Q: A phenylalanine sits in the loop leading into the target's first helix. What protein is this, and what faces it?

A: It is a putative addiction module antidote protein from Hyphomicrobiales, possibly just one domain, paired with a 92-residue minibinder. All structures and binding outcomes here are computed, not measured.

Q: So we begin with these sequences.

Target: MALKTTPFDATEYFDDAESQAELLADAFETGDATYIAHALGVIARARGMTAVAKNAGVTREALYKALSEKGDPRLSTLLGVTKALGLQLEVKPIGPGSLGA

Starting binder: QKSLRERVLKLLKKFFEKQGIEDKKAAEEIAEEILEKMLEEASKKSPNGFTFEDAREFFEKLGKKYDGFEFSPDQIVVARYIYRLLYRALHQ

Co-folded model of the target and the binder:
């Protein structure tokens, strides 16, 4: 009657730097704070929460909470995490749209 | 393009195998429903379609339809990401 499930492990989908960068690029393009926070959480777990927290200058518990609560980490936490992941944020103007316009 | 489509197909297969649903027939049915929902959303030509909240609501509906189906934010992240890759493959 009821389905039998096992724990889902998202880190297996993002096990290399290219896939991780693609996930974050997509998340940031949406501007959806909740999606961004959870995406960072998946990547931080994939790379190791303890190492990421240390490099970001926060405790492991603080990092876990910031990346899992309602998806609204402080800007300083966001910047610390992206730097710890070896990523640099770039700002590009939103273009005029499709070439067909 | 072709490489993006190949990556989407690999991710869908991996998502299916790693969904953690041991009942293979139910897992296939749920995967097909997710794919159909993604295709429906992609036809609206919105790269920001099937938002994190849209996916969460859809998974909640699946939980009502398939007794014992459970999901987490991690599954929503993966589903959303697969949607973005699918959308790019369909709309280049």
């Amino acid at each position: 009657m009821a389905l039998k499930t096992t724990p889902f492990d998202a880190t297996e989908y993002f096990d290399d730097a290219e896939s991780q960068a693609e996930l974050l690029a997509d998340a940031f393009e949406t501007g959806d704070a909740t999606y961004i926070a959870h995406a960072l959480g998946v990547i931080a777990r994939a790379r190791g929460m303890t190492a990421v927290a240390k490099n970001a200058g926060v405790t492991r518990e603080a990092l876990y909470k910031a990346l899992s609560e309602k998806g609204d980490p402080r800007l300083s936490t966001l910047l610390g995490v992206t730097k710890a992941l070896g990523l640099q944020l770039e700002v590009k103007p939103i273009g005029p749209g499709s070439l067909g316009a | 393009q072709k490489s993006l489509r190949e990556r989407v197909l690999k991710l869908l297969k991996k998502f299916f195998e790693k969904q953690g649903i041991e009942d293979k027939k139910a897992a296939e049915e749920i995967a097909e429903e997710i794919l159909e929902k993604m295709l429906e959303e992609a036809s609206k030509k919105s790269p920001n379609g099937f938002t994190f909240e849209d996916a969460r609501e859809f998974f909640e509906k699946l939980g009502k339809k398939y007794d014992g189906f459970e999901f987490s934010p991690d599954q929503i992240v993966v589903a959303r990401y697969i949607y973005r890759l699918l959308y790019r493959a369909l709309h280049q």

What happens when the first round puts R80L and Y81E into the binder's fourth helix?

A: Predicted affinity is lower. L80 keeps the arginine's contact with target Y35. E81 still meets target F14 and L23, but gives up tyrosine's hydrogen bond to target E22 and sits near target D26, probably repelling it. The starting binder remains the current lead.

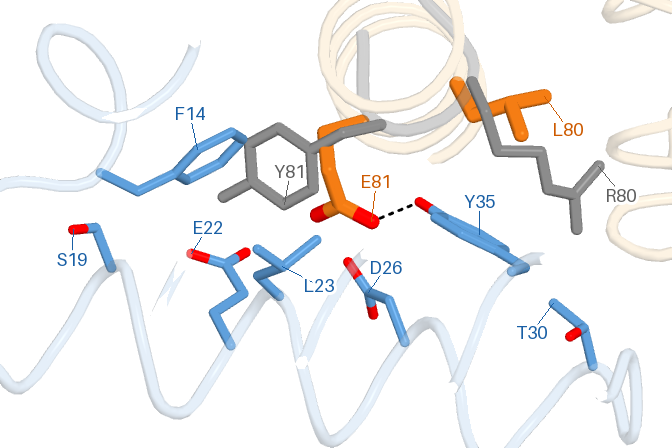
Y81E and R80L near target F14, L23, D26 and Y35, with old side chains gray, new ones orange and target residues blue. The close-ups each come from a single predicted structure, whose polar contacts are dashed; the text counts only contacts that most of the models share.

Q: What about K14R, F69H, D74N and V78L?

A: The modelled interaction gets much weaker. R14 loses lysine's hydrogen bonds to target E12 and Y13, and neutral N74 loses the salt bridge to target R45. L78 shifts from target F8 and A10 toward F14, while H69 gains target L3 and T5. No single cause is isolated.

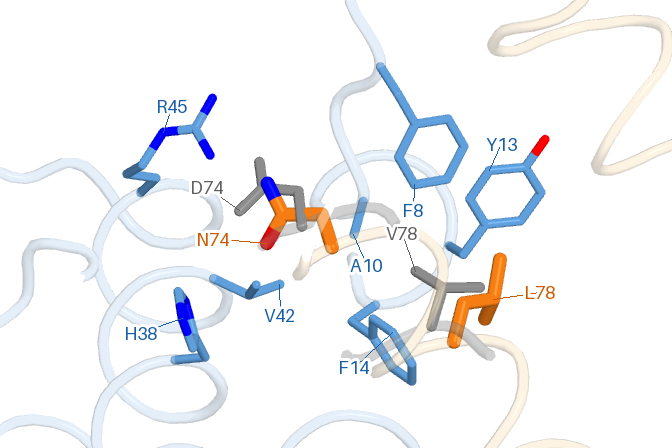
D74N and V78L beside target F8, A10, Y13, F14 and R45.

Q: And K14R, F15N, D74Q and R80F?

A: Together they are predicted to be harmless, though no improvement. Positions 14 and 15 let go of the target, Q74 trades the salt bridge for target V42, and F80 stays against target Y35. New contacts from binder Y81 and R84 may compensate.

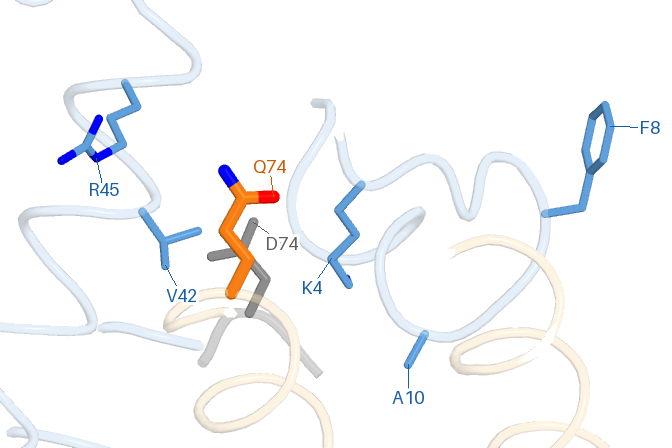
D74Q near target F8, A10, V42 and R45.

Q: How do L11K, K18R, R80K and Y81I fare?

A: They come out far behind in the prediction. K11 drops leucine's contact with target Y13, and I81 cannot hydrogen-bond to target E22. R18 and K80 keep their predecessors' partners, so suspicion falls on the lost leucine and aromatic ring.

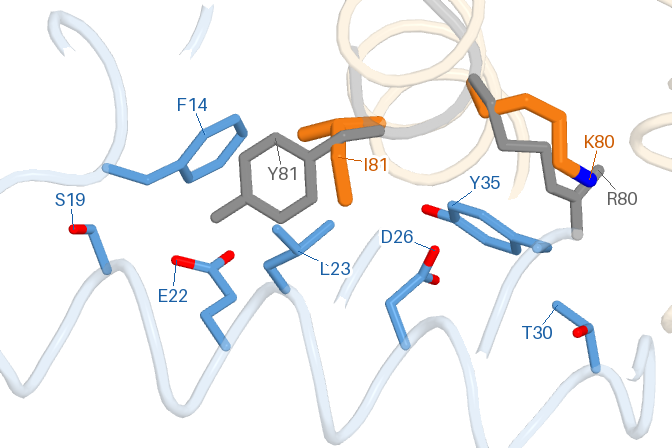
Y81I and R80K near target F14, E22, L23 and Y35.

Q: What do F52M and G68L do?

A: This variant is expected to be a weaker binder. In the third helix, F52 lies against target T34, Y35 and H38, which methionine only grazes. A flat ring probably suits that surface better, and L68's new contact with target L3 does not make up the difference.

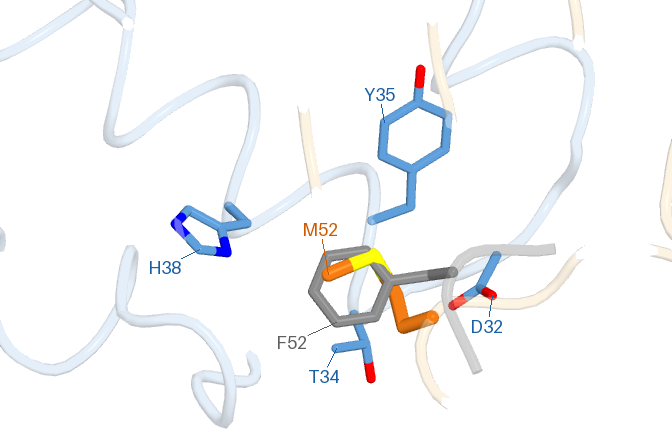
F52M facing target T34, Y35 and H38.

Q: Next, R7Y, A26V, D67Y and R88Y?

A: The set is predicted to be harmful. Y7 forfeits the salt bridge to target E22, and V26 leaves target L3. Y67 touches that leucine but lacks aspartate's backbone hydrogen bond to it. Position 88 has no stable partner either way.

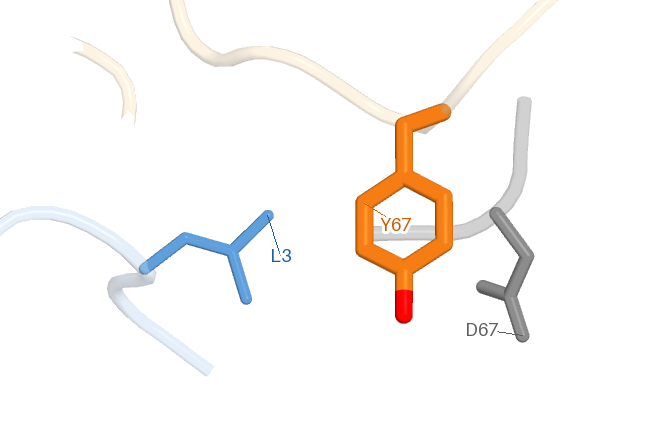
D67Y beside target L3, with the old binder laid onto the new pose.

Q: What of Y66M, D67M, V77E and V78E?

A: Predicted affinity is far lower, and no reliable arrangement emerges. Positions 66 and 67 normally hold the target's N-terminal loop, while the valines cover target F8, Y13 and L23. Burying charges there is plausibly costly.

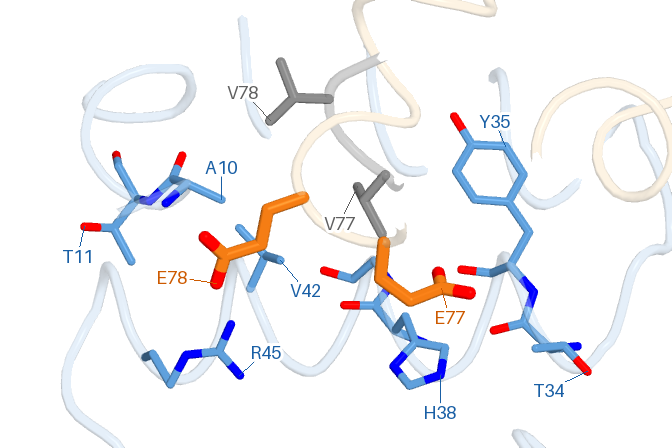
V77E and V78E near target A10, Y35 and H38, with the variant laid onto the earlier design's pose.

Q: And Y81R with R88H?

A: The pair comes out behind in the prediction. R81 touches target F14 and hydrogen-bonds to the backbone of target Y13, but abandons target L23 and E22. Position 88 stays clear of the interface, so losing the tyrosine is the likelier cause.

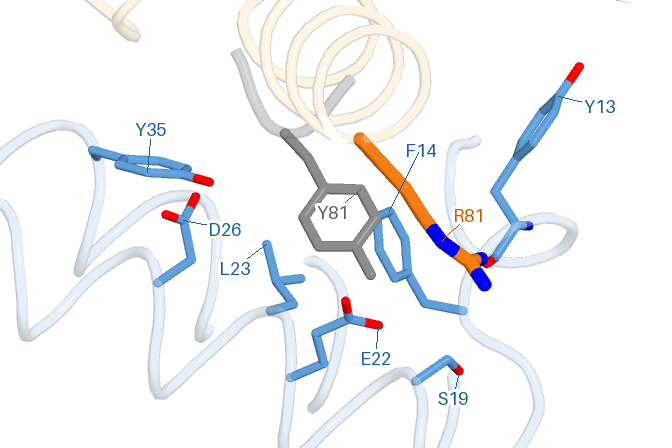
Y81R among target Y13, F14, E22 and L23.

Q: How about K14E, K18A, Q19L and V78F?

A: The modelled interaction gets weaker. L19 settles against target F8, and F78 keeps valine's contacts with target F8 and Y13. However, both first-helix lysines lose their bonds to target E12, which could mask any benefit from the added nonpolar surface.

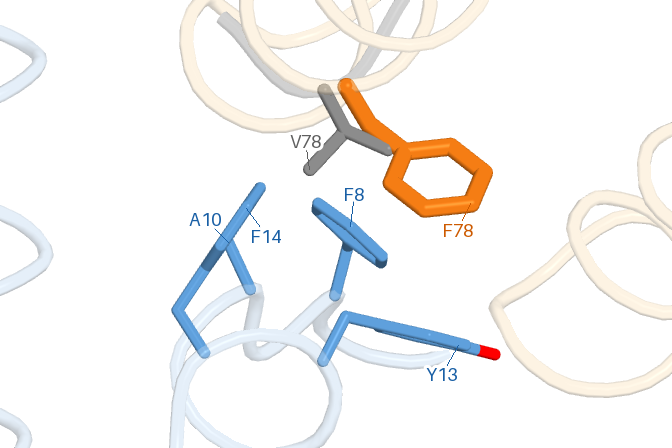
V78F beside target F8, A10, Y13 and F14.

Q: What follows from E22F, P73E, D74E and R80E?

A: A much weaker binder is expected, with no dependable placement. The original residues meet target K4, H38, R45 and Y35, respectively. Extra negative charge may suit this acidic target poorly, but the new contacts are too uncertain to say.

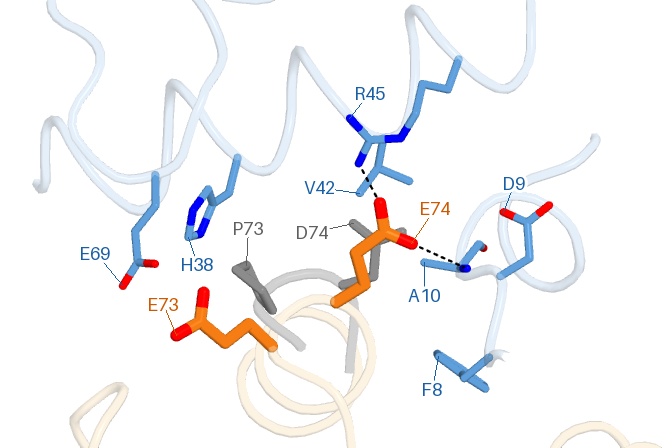
D74E and P73E near target F8, D9, H38 and R45.

Q: And K14H, E22L, E70R and V77K?

A: They are predicted to be very harmful, and the binder's position is again uncertain. V77 normally nestles against target L23 and H38. Like glutamate earlier, lysine may be too polar there, though other mutations accompany both.

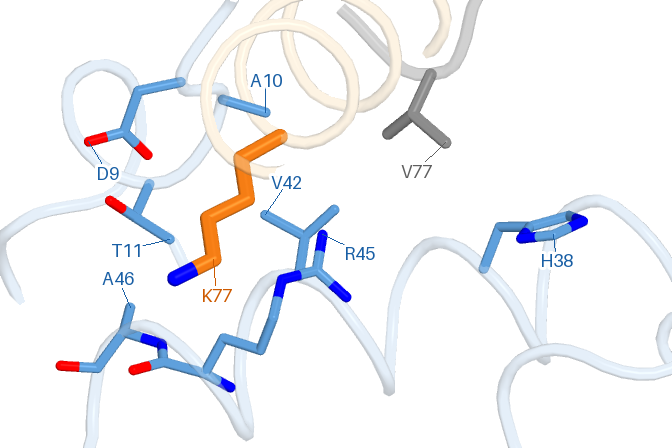
V77K near target H38, V42 and R45, with the variant laid onto the earlier design's pose.

Q: What about K14Y and K18M?

A: Predicted affinity is lower. Both new side chains merely brush target Y13, whereas the lysines give hydrogen bonds and a salt bridge to target E12. Positive charge seems a better match for that glutamate.

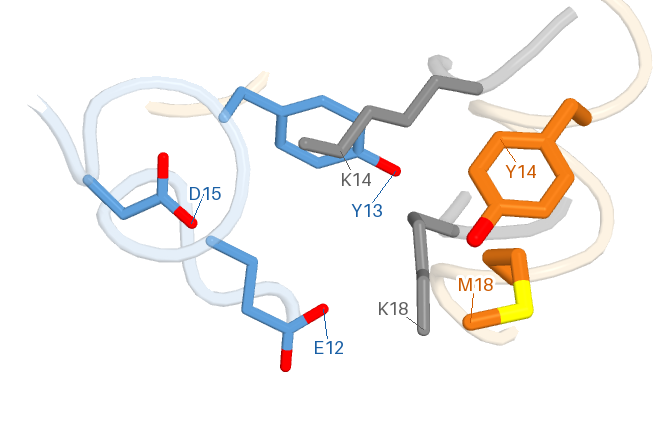
K14Y and K18M near target E12, Y13 and D15.

Q: How do Y66G and D67E do?

A: The modelled interaction gets far weaker. Glycine removes the ring resting on target L3, and E67 loses both target A2 and the backbone bond to target L3. Glycine may also loosen this binder loop.

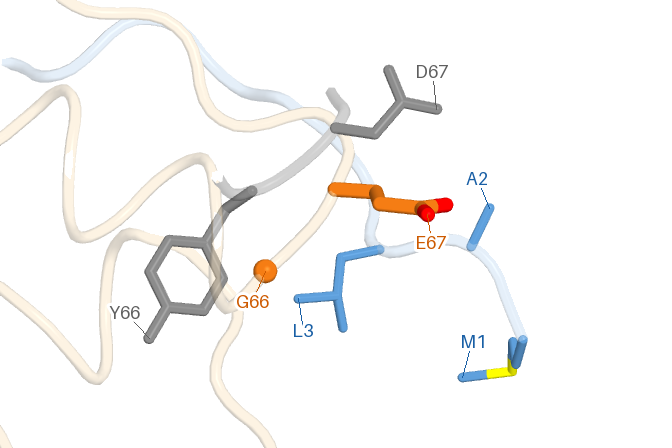
D67E and Y66G beside target M1, A2 and L3.

Q: And F15T with N48F?

A: This round comes out behind in the prediction. T15 retains phenylalanine's partners, target F8 and Y13, and previously unengaged position 48 gains target E29 and T30. Binder R7 and K14 lose polar bonds, but the contacts offer no clear explanation.

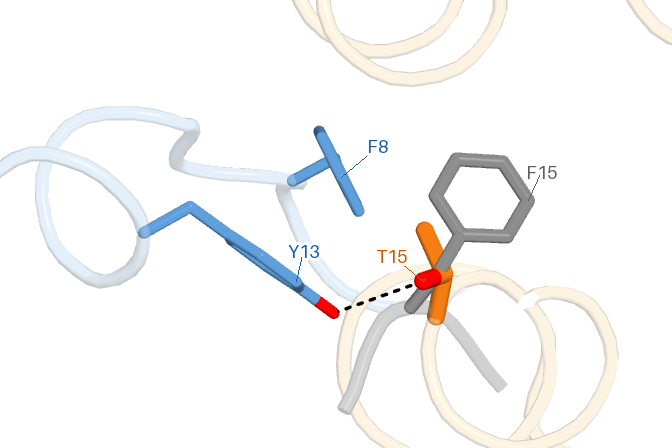
F15T beside target F8 and Y13.

Q: What of K14Y, E22I, F52D and R88Y?

A: The result is expected to be a weaker binder. Y14 touches target Y13 without lysine's hydrogen bonds, I22 loses the backbone link to target K4, and Y88 only skims target E29. D52 leaves target T34, Y35 and H38, consistent with a ring being useful there.

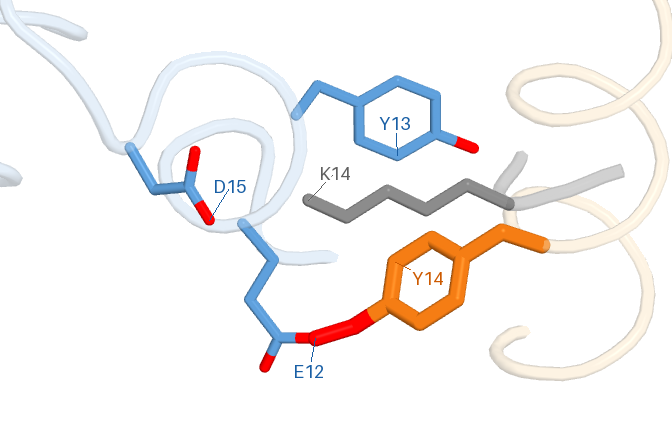
K14Y near target E12, Y13 and D15.

Q: How do A26I, S72N, Q75S and V78F fare?

A: They come out ahead in the prediction and are carried forward as the current lead. N72 hydrogen-bonds to the backbone of target F8, where serine had no partner, while S75 draws back from that residue. F78 exchanges target A10 for F14, meeting it alongside target F8 and Y13, and I26 stays on target L3. Aromatic packing may help, but V78F also appears in a losing round, so credit stays with the set. Binder R7 and K14 lose polar bonds here too, suggesting those are dispensable.

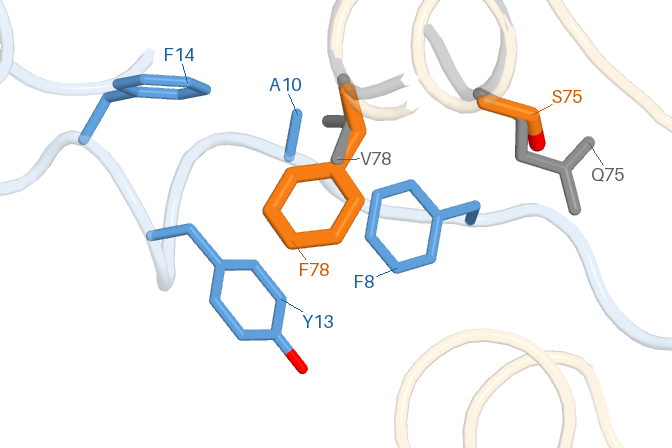
V78F and Q75S beside target F8, A10, Y13 and F14.

Q: What do Q19L and Y81F do on that background?

A: Predicted affinity is higher, and both join the current lead. Their partners are unchanged: L19 touches target F8 and keeps its backbone bond to target T6, while F81 meets target F14, E22 and L23. Y81 already lacks its hydrogen bond in the preceding lead, so shedding polar groups beside nonpolar surfaces may explain the gain.

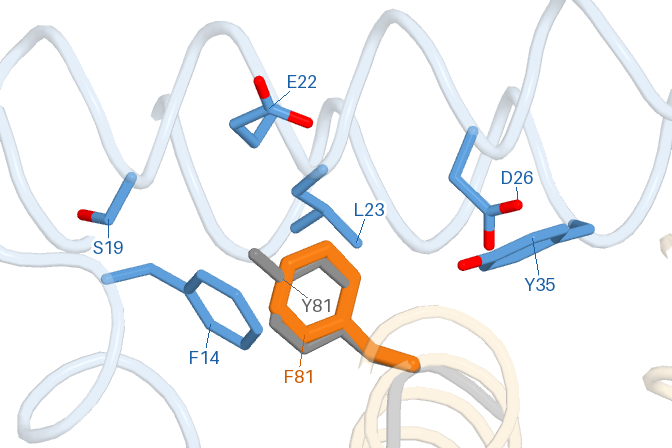
Y81F among target F14, E22 and L23.

Q: And E70D with F81I?

A: The modelled interaction gets much weaker, and the binder shifts. D70 swaps a hydrogen bond with target T5 for backbone bonds with target T6 and F8, while binder L19 loses both those residues. I81 keeps phenylalanine's partners and adds target D26, yet every nonaromatic replacement here belongs to a losing round, suggesting the ring matters.

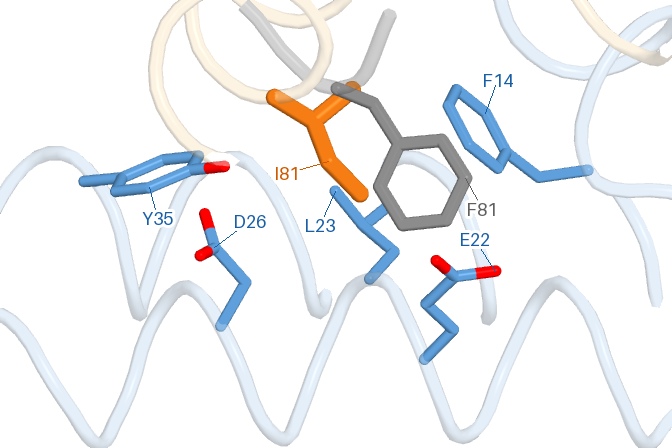
F81I near target F14, E22, L23 and D26.

Q: Which design is best overall?

A: The one carrying Q19L, A26I, S72N, Q75S, V78F and Y81F. It has a confidently modelled interface and is expected to be a much stronger binder than the start.

Final binder: QKSLRERVLKLLKKFFEKLGIEDKKIAEEIAEEILEKMLEEASKKSPNGFTFEDAREFFEKLGKKYDGFEFNPDSIVFARFIYRLLYRALHQ

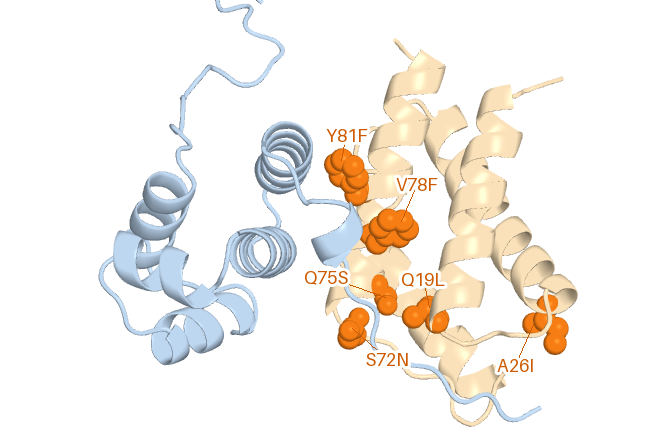
The final complex, with the target pale blue, the binder pale orange and side chains differing from the start as orange spheres.

Q: What does this target want from a binder?

A: The predictions favor a nonpolar center: binder L19 and F78 against target F8, an aromatic ring at 81 against target F14 and L23, uncharged V77 beside it, and F52 across target T34, Y35 and H38. Binder Y66 and D67 hold the target's N-terminal loop, with N72 adding a hydrogen bond to its backbone.

Around that center, they favor complementary charges: binder K18 for target E12, R80 and R84 for the acidic patch around target D26, and D74 for target R45, although one variant tolerates losing that bridge. They disfavor charges at 77, 78 and 81, and removing the rings at 52, 66 and 81. Because the mutations come in groups, each preference remains an inference.